The target is a UspA domain-containing protein from Selaginella moellendorffii.

Target sequence: MTRNVGIAIDLSPTSRYALRWALEHFARDGDHIFVLVVRKKEGEDTALFEKAGTPLIPMHDYDEHVLDKYGIQPDPEVFATIREHREKKKFAVDGKVYYGDAREKIIEAVGDLKLDLLVLGSRGLGTVKRALLGSVSNYVINNAPCPVTVVKLPESQSNS

Starting minibinder: MNEDEIEIIIKIKKELIPKYGGEFLDILLKMKKKYKKKYPGRKVIVEAEVDENGDLIITFRVR

The predicted pose of the binder on its target:
């Protein structure tokens, strides 16, 4: 049975770790993985995308210029992680970009994409190491109608 | 603390526990065994509880 698995990223180190974790421990042969990115609404072009959203963006053989039209900087580490794990398991991976409030849009994605599972990272608020969850992860874990996994990784500082 | 702490929190709504509860617990217990071998000096803790709404909360920590 095919599962629809959503992984929400904001291209931070924490969200990239959450992606790697999900592909390592949750992904199975036959899964459909949706990598979810939520961007801020800016100007009239993003307002149009809010109504319709983007089409699904194949993430295993994409042209980097496809992301440019949606205002997304390609993240080589995200694509390398996907490629690495697809060598071990047969799953489909598509990107989906939403524009607006991340808390609301991630919940909308559950219904929109009929997600069975949702994974996100949590670290993006301040420098408090023992803080519970960021506002996005806290909202999503309490409101999503599917199981939610939050991967919380303390930010490591560089040696400088 | 000198080491990065890893924490994974999974929430499963009450009506979904029969379908997913055991699967997620099994995944995290396998991770516990793997991480204890990989990091023999660190504590690896898996906890499960049911909250006031009947929802299952599973937590995995490496300290």
């Amino acid at each position: 049975m095919t599962r629809n698995v959503g992984i929400a990223i904001d291209l931070s180190p924490t969200s990239r770790y959450a992606l790697r974790w999900a592909l390592e421990h949750f992904a199975r042969d036959g899964d459909h993985i949706f990598v979810l990115v939520v961007r801020k609404k800016e100007g009239e072009d993003t307002a149009l995308f809010e109504k319709a959203g983007t089409p699904l963006i194949p993430m295993h053989d994409y042209d980097e210029h496809v992301l440019d039209k949606y205002g997304i900087q390609p993240d080589p580490e995200v694509f390398a992680t996907i490629r690495e794990h697809r060598e071990k398991k047969k799953f489909a991976v598509d990107g989906k970009v939403y524009y607006g409030d991340a808390r609301e849009k991630i919940i909308e994605a559950v219904g929109d994409l009929k997600l069975d599972l949702l994974v996100l990272g949590s670290r993006g608020l301040g420098t408090v190491k023992r803080a519970l969850l960021g506002s996005v992860s806290n909202y999503v874990i309490n409101n999503a109608p599917c199981p939610v996994t939050v991967v919380k990784l303390p930010e490591s500082q560089s040696n400088s | 603390m000198n080491e990065d702490e890893i924490e994974i929190i999974i929430k499963i709504k009450k009506e979904l526990i029969p379908k997913y509860g055991g699967e997620f617990l099994d995944i995290l217990l396998k991770m516990k065994k793997k991480y204890k071998k990989k990091y023999p000096g660190r504590k690896v803790i898996v906890e499960a509880e049911v909250d006031e709404n009947g929802d299952l909360i599973i937590t995995f920590r490496v300290r």

Structures and outcomes alike are computed, so every verdict comes from a prediction and none from a measurement.

The first candidate carries I10->K, in a binder strand that pairs with a strand of the target. The isoleucine rests against target T149. Predicted binding is sharply reduced, and the starting design remains the incumbent, the best so far. No reliable bound arrangement emerges, probably because a long, charged side chain is hard to accommodate where the strands meet.

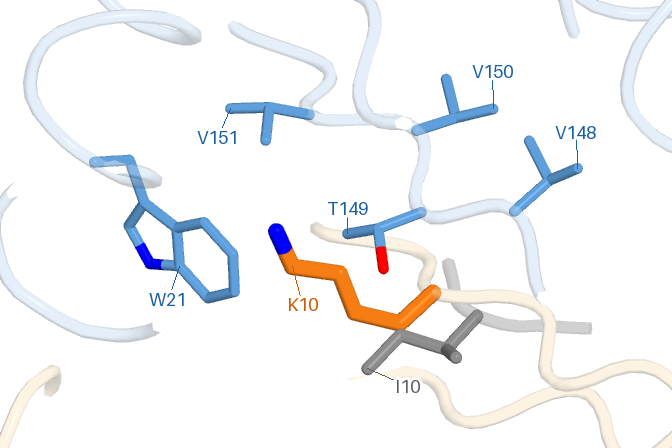
I10->K overlaid on the incumbent's pose near target W21, T149 and V151, with the old side chain gray, the new one orange and target residues blue. Dashes in these pictures mark polar contacts in a single prediction; the discussion ignores those that don't recur across predictions.

Next come E5->K, Y20->M and E23->Y. Binder loop residue E5 touches target P154. In the binder's helix, Y20 lies against target L117 and P147, while E23 forms salt bridges with target R3 and R28. This candidate ranks far worse and cannot be placed with confidence. Losing the acid between two arginines, or the ring against a nonpolar patch, could be responsible.

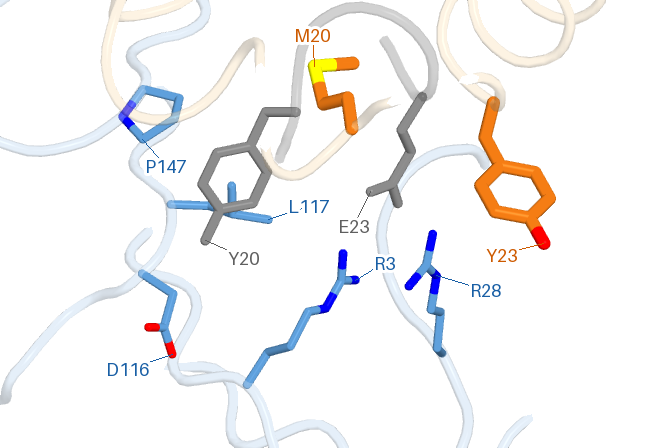
E23->Y and Y20->M overlaid on the incumbent's pose, with target R3, R28, L117 and P147.

Another candidate combines I10->T, I27->Y and V44->T. I10 contacts target T149, helical I27 contacts target F26, and V44, in the binder's second strand, has no lasting partner on the target. Predicted binding is essentially unchanged, so the incumbent stays. The threonine at 10 hydrogen bonds to T149, and the tyrosine keeps the F26 contact while bonding to the backbone of target H25 and F26. The binder shifts, gaining some packing but losing salt bridges to target R3 and E24, so gains and losses may cancel.

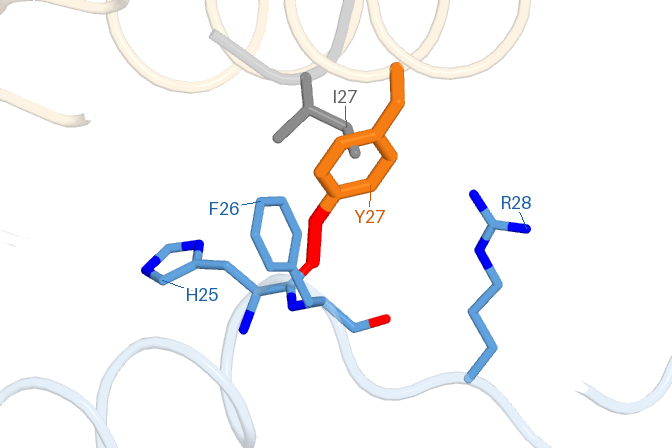
I27->Y beside target H25, F26 and R28.

The single mutation E5->R reverses the charge of the loop residue touching target P154. It is computed to be favorable, and this candidate becomes the incumbent. Arginine still touches P154, while hydrogen bonds appear elsewhere: from binder N2 to the P154 backbone, and from binder E3 and Y35 to target Y17. With no new salt bridge, the benefit may come from the way the loop settles.

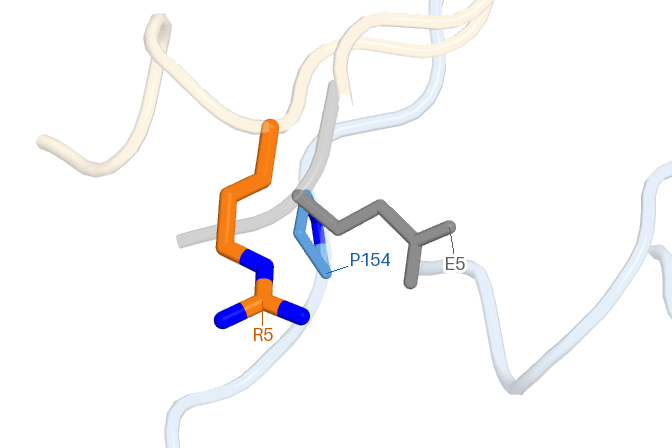
E5->R next to target P154.

Y20->V, E23->K and K34->L all alter the binder's helix. Y20 covers target L117 and P147, E23 pairs with target R3 and R28, and K34 pairs with target E24. The set is expected to hurt badly, and it yields no dependable complex. Lysine at 23 would plausibly repel the arginines, though the smaller residue at 20 and the lost charge at 34 may contribute.

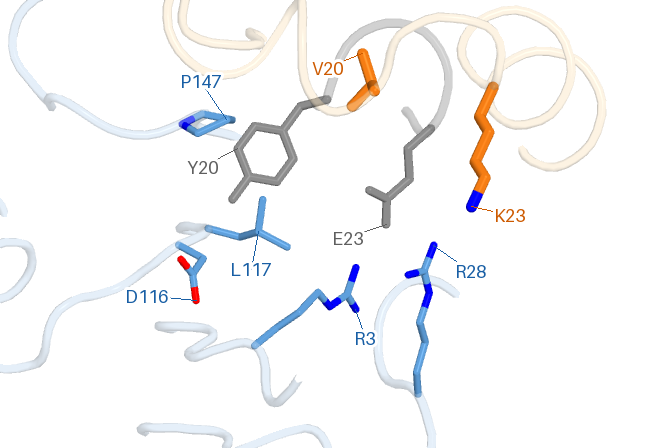
Y20->V and E23->K overlaid on the incumbent's pose, with target R3, R28, L117 and P147.

I6->L, I10->V and M31->L each exchange one nonpolar side chain for another. Loop residue I6 touches target Y17, V151 and L153, I10 touches target T149, and helical M31 lies against target W21 and H25. Predicted binding is improved, and all three enter the incumbent. L6 keeps only the Y17 contact, while V10 and L31 retain their predecessors' partners. A few interactions disappear elsewhere, so the contacts do not explain the gain.

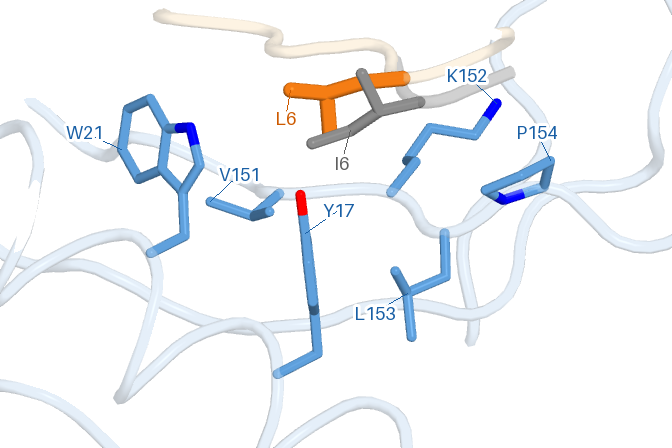
I6->L among target Y17, W21, V151 and L153.

The next mutations are E3->T, I12->V and I27->N. In the binder's loop, E3 leans on target Y17 and hydrogen bonds to it. Strand residue I12 meets target P147, and I27 now only grazes target F26 and R28. The candidate ranks worse and is dropped. V12 still meets P147 and N27 brushes R28, but T3 has no steady partner. Threonine may be too short to reach Y17.

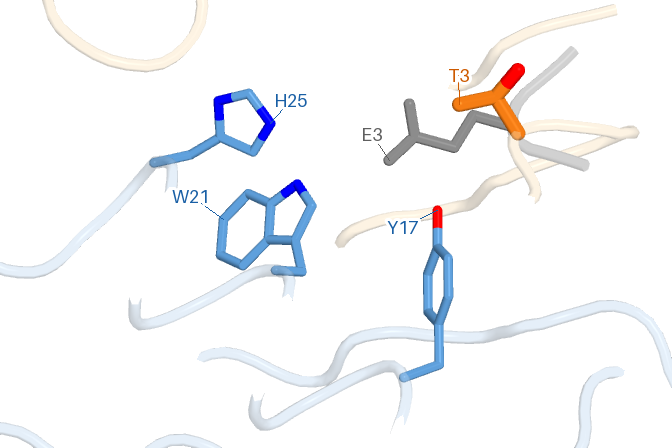
E3->T with target Y17, W21 and H25.

E7->R comes together with Y20->F and Y35->F. Strand residue E7 holds target K152 through both backbone hydrogen bonding and a salt bridge. Y20 sits on target L117 and P147, and helical Y35 hydrogen bonds to target H25. The combination is computed to be strongly unfavorable, with no trustworthy placement. Putting a positive charge beside K152 is a likely cause, although removing the two tyrosine hydroxyls could also matter.

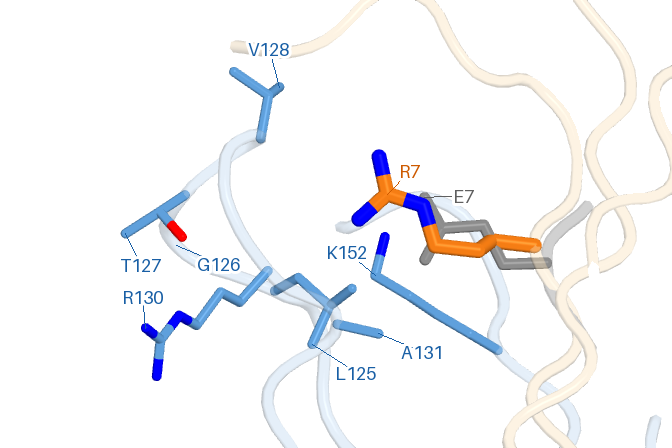
E7->R with target K152, T127, V128 and R130.

Now consider V10->Y, K13->R and F24->T. V10 touches target T149, and loop residue K13 bonds to the backbone of target N142 while touching N143. Helical F24 nestles among target F26, L117 and P147. Predicted binding falls steeply. Y10 adds contact with P147 and R13 keeps the backbone bond, but T24 no longer engages the target. Vacating that hydrophobic patch seems the likeliest cost, though tyrosine may also be too bulky at 10.

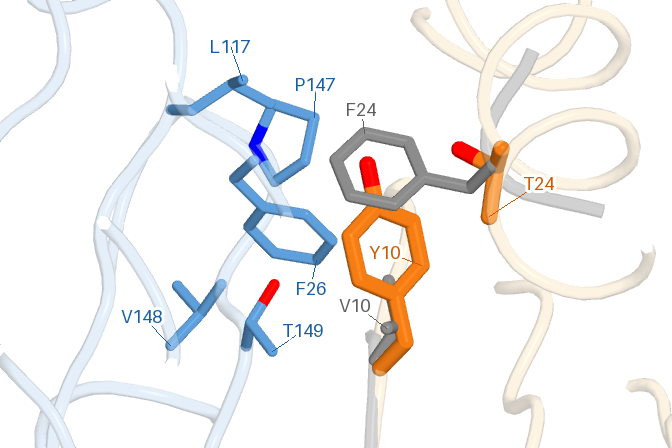
V10->Y and F24->T near target F26, L117, P147 and T149.

E3->H, L16->Y and R61->K span three parts of the binder. E3 bonds to target Y17, helical L16 touches target C146, and R61, in the third strand, makes no sustained contact. This candidate ranks far below the incumbent. Y16 bonds to the backbone of target P145 and lies against P147, yet both H3 and binder M1 are left without Y17. The new hydrogen bond apparently cannot make up for a loosened loop.

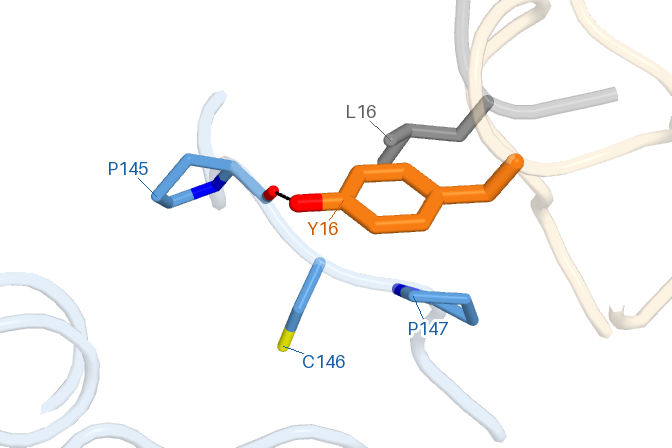
L16->Y beside target P145, C146 and P147.

The following candidate carries R5->Y, I8->T and L16->V. R5 touches target P154, strand residue I8 lies against target W21 and V151, and L16 meets target C146. Together they are expected to hurt greatly, and the binder's position becomes uncertain. A small polar residue at 8 probably covers the tryptophan and valine poorly, but its effect is not isolated here.

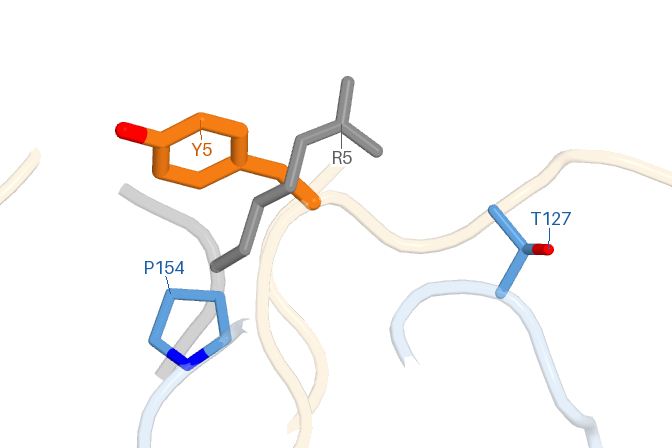
R5->Y overlaid on the incumbent's pose near target T127 and P154.

With E3->K, E23->D and R61->K, the affected contacts are E3's bond to target Y17 and E23's salt bridges to target R3 and R28, since R61 has no steady partner. Predicted binding is greatly reduced. None of the new residues holds on to the target. Aspartate keeps the negative charge but is one methylene shorter, suggesting that reach matters at 23, though losing Y17 may share the blame.

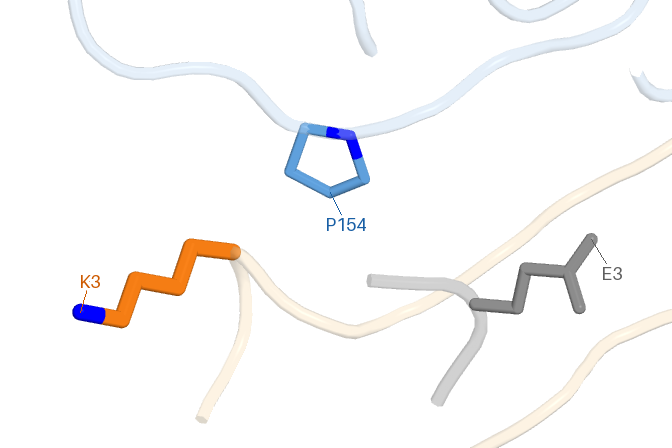
E3->K with target P154, the old binder overlaid on the new pose.

E7->R is next paired with L16->I and Y20->R. The original residues contact target K152, target C146, and target L117 and P147, respectively. The result ranks far worse, and no convincing complex forms. Both candidates with arginine at 7 fare badly, consistent with repulsion by K152. Both also change Y20, however, and this one puts a charge against a nonpolar surface.

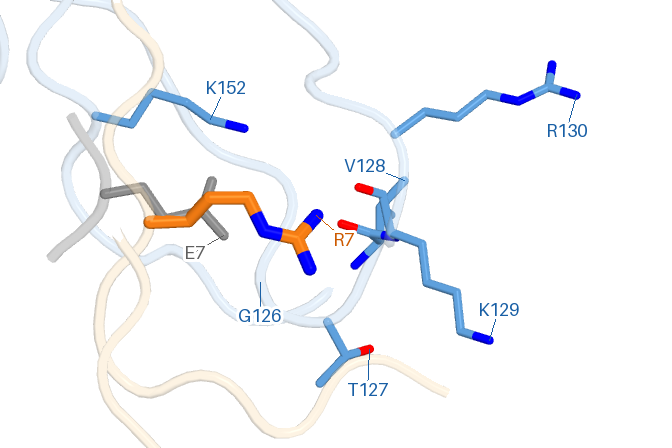
E7->R overlaid on the incumbent's pose near target K129, R130 and K152.

I8->E alone replaces the strand isoleucine lying against target W21 and V151. The mutation is computed to be highly unfavorable, leaving no reliable binding geometry. Burying a carboxylate there would probably strip away its water without supplying a countercharge. This fits the earlier result with threonine and points more directly to a need for hydrophobicity at 8.

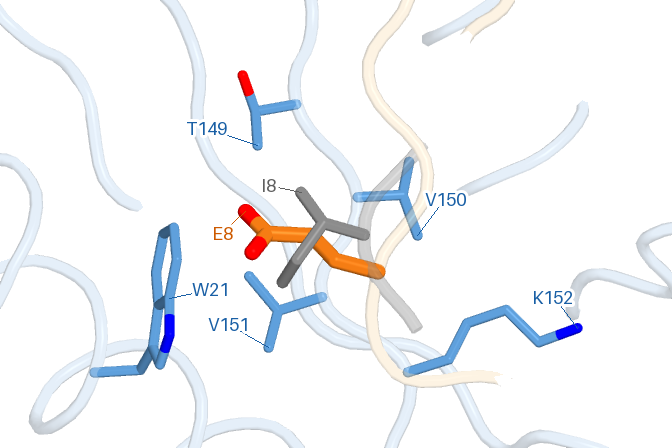
I8->E overlaid on the incumbent's pose near target W21, T149 and V151.

Another set is R5->E, L31->Q and I45->T. R5 touches target P154, L31 rests on target W21 and H25, and I45, in the second strand, has no regular target contact. Predicted binding drops markedly. Q31 touches H25 and hydrogen bonds to it but loses W21. E5 only skims P154, and binder M1 and E3 both release target Y17. Since this undoes the favorable E5->R mutation, position 5 is the leading suspect.

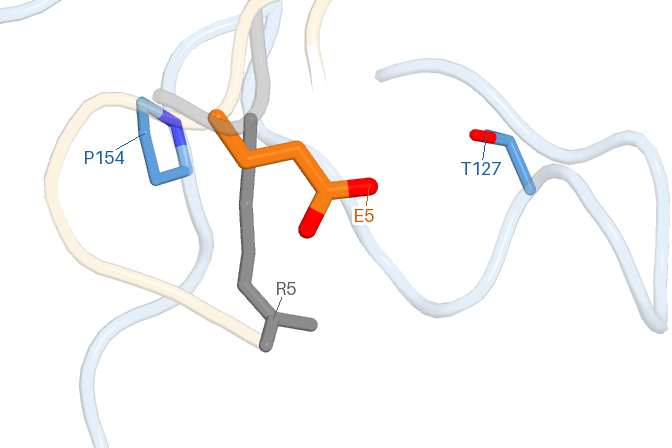
R5->E near target T127 and P154.

L31->Q is also tried alongside K13->R and K34->H. L31 contacts target W21 and H25, K13 engages target N142 and N143, and K34 has no steady partner in the incumbent. This candidate ranks better, and all three mutations are kept. R13 moves against target P145, H34 meets H25, and Q31 preserves both ring contacts while hydrogen bonding to W21. The added helix contacts may explain the gain, although no mutation can be credited alone. Glutamine at 31 evidently can fit, which strengthens the case against R5->E in the previous candidate.

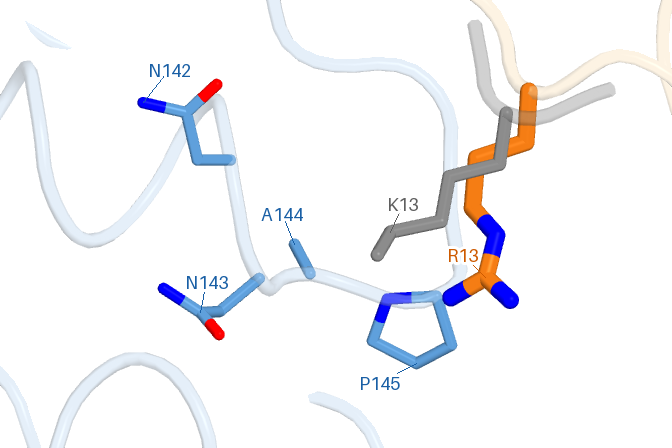
K13->R beside target N142, N143, A144 and P145.

That candidate is the best overall. It carries E5->R, I6->L, I10->V, K13->R, M31->Q (by way of leucine) and K34->H, ranks far better than the start, and has a confidently predicted interface.

Final sequence: MNEDRLEIIVKIRKELIPKYGGEFLDILLKQKKHYKKKYPGRKVIVEAEVDENGDLIITFRVR

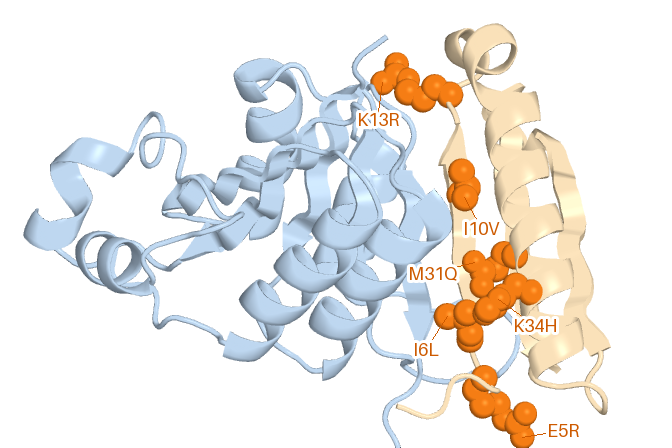
The whole final complex, with the target pale blue, the binder pale orange and side chains that differ from the start as orange spheres.

The predictions favor a binder whose residues 7, 9 and 11 pair through their backbones with target K152, V150 and V148. Along that strand, they favor glutamate at 7 facing K152, a hydrophobic residue at 8 against target W21, and a compact, uncharged residue such as valine at 10. The clearest things to avoid are glutamate at 8 and lysine at 10, each very damaging alone.

On the binder's helix, the evidence comes from combined mutations and is less certain. It favors keeping Y20 and F24 over target L117 and P147, leucine at 16 beside target C146, and a glutamate at 23, long enough to reach target R3 and R28. Shrinking those aromatics, or shortening or reversing that acid, accompanies large predicted losses. Leucine or glutamine can serve at 31 against target W21 and H25. In the binder's opening loop, the predictions prefer arginine to glutamate at 5, and a glutamate at 3 that keeps its hydrogen bond to target Y17.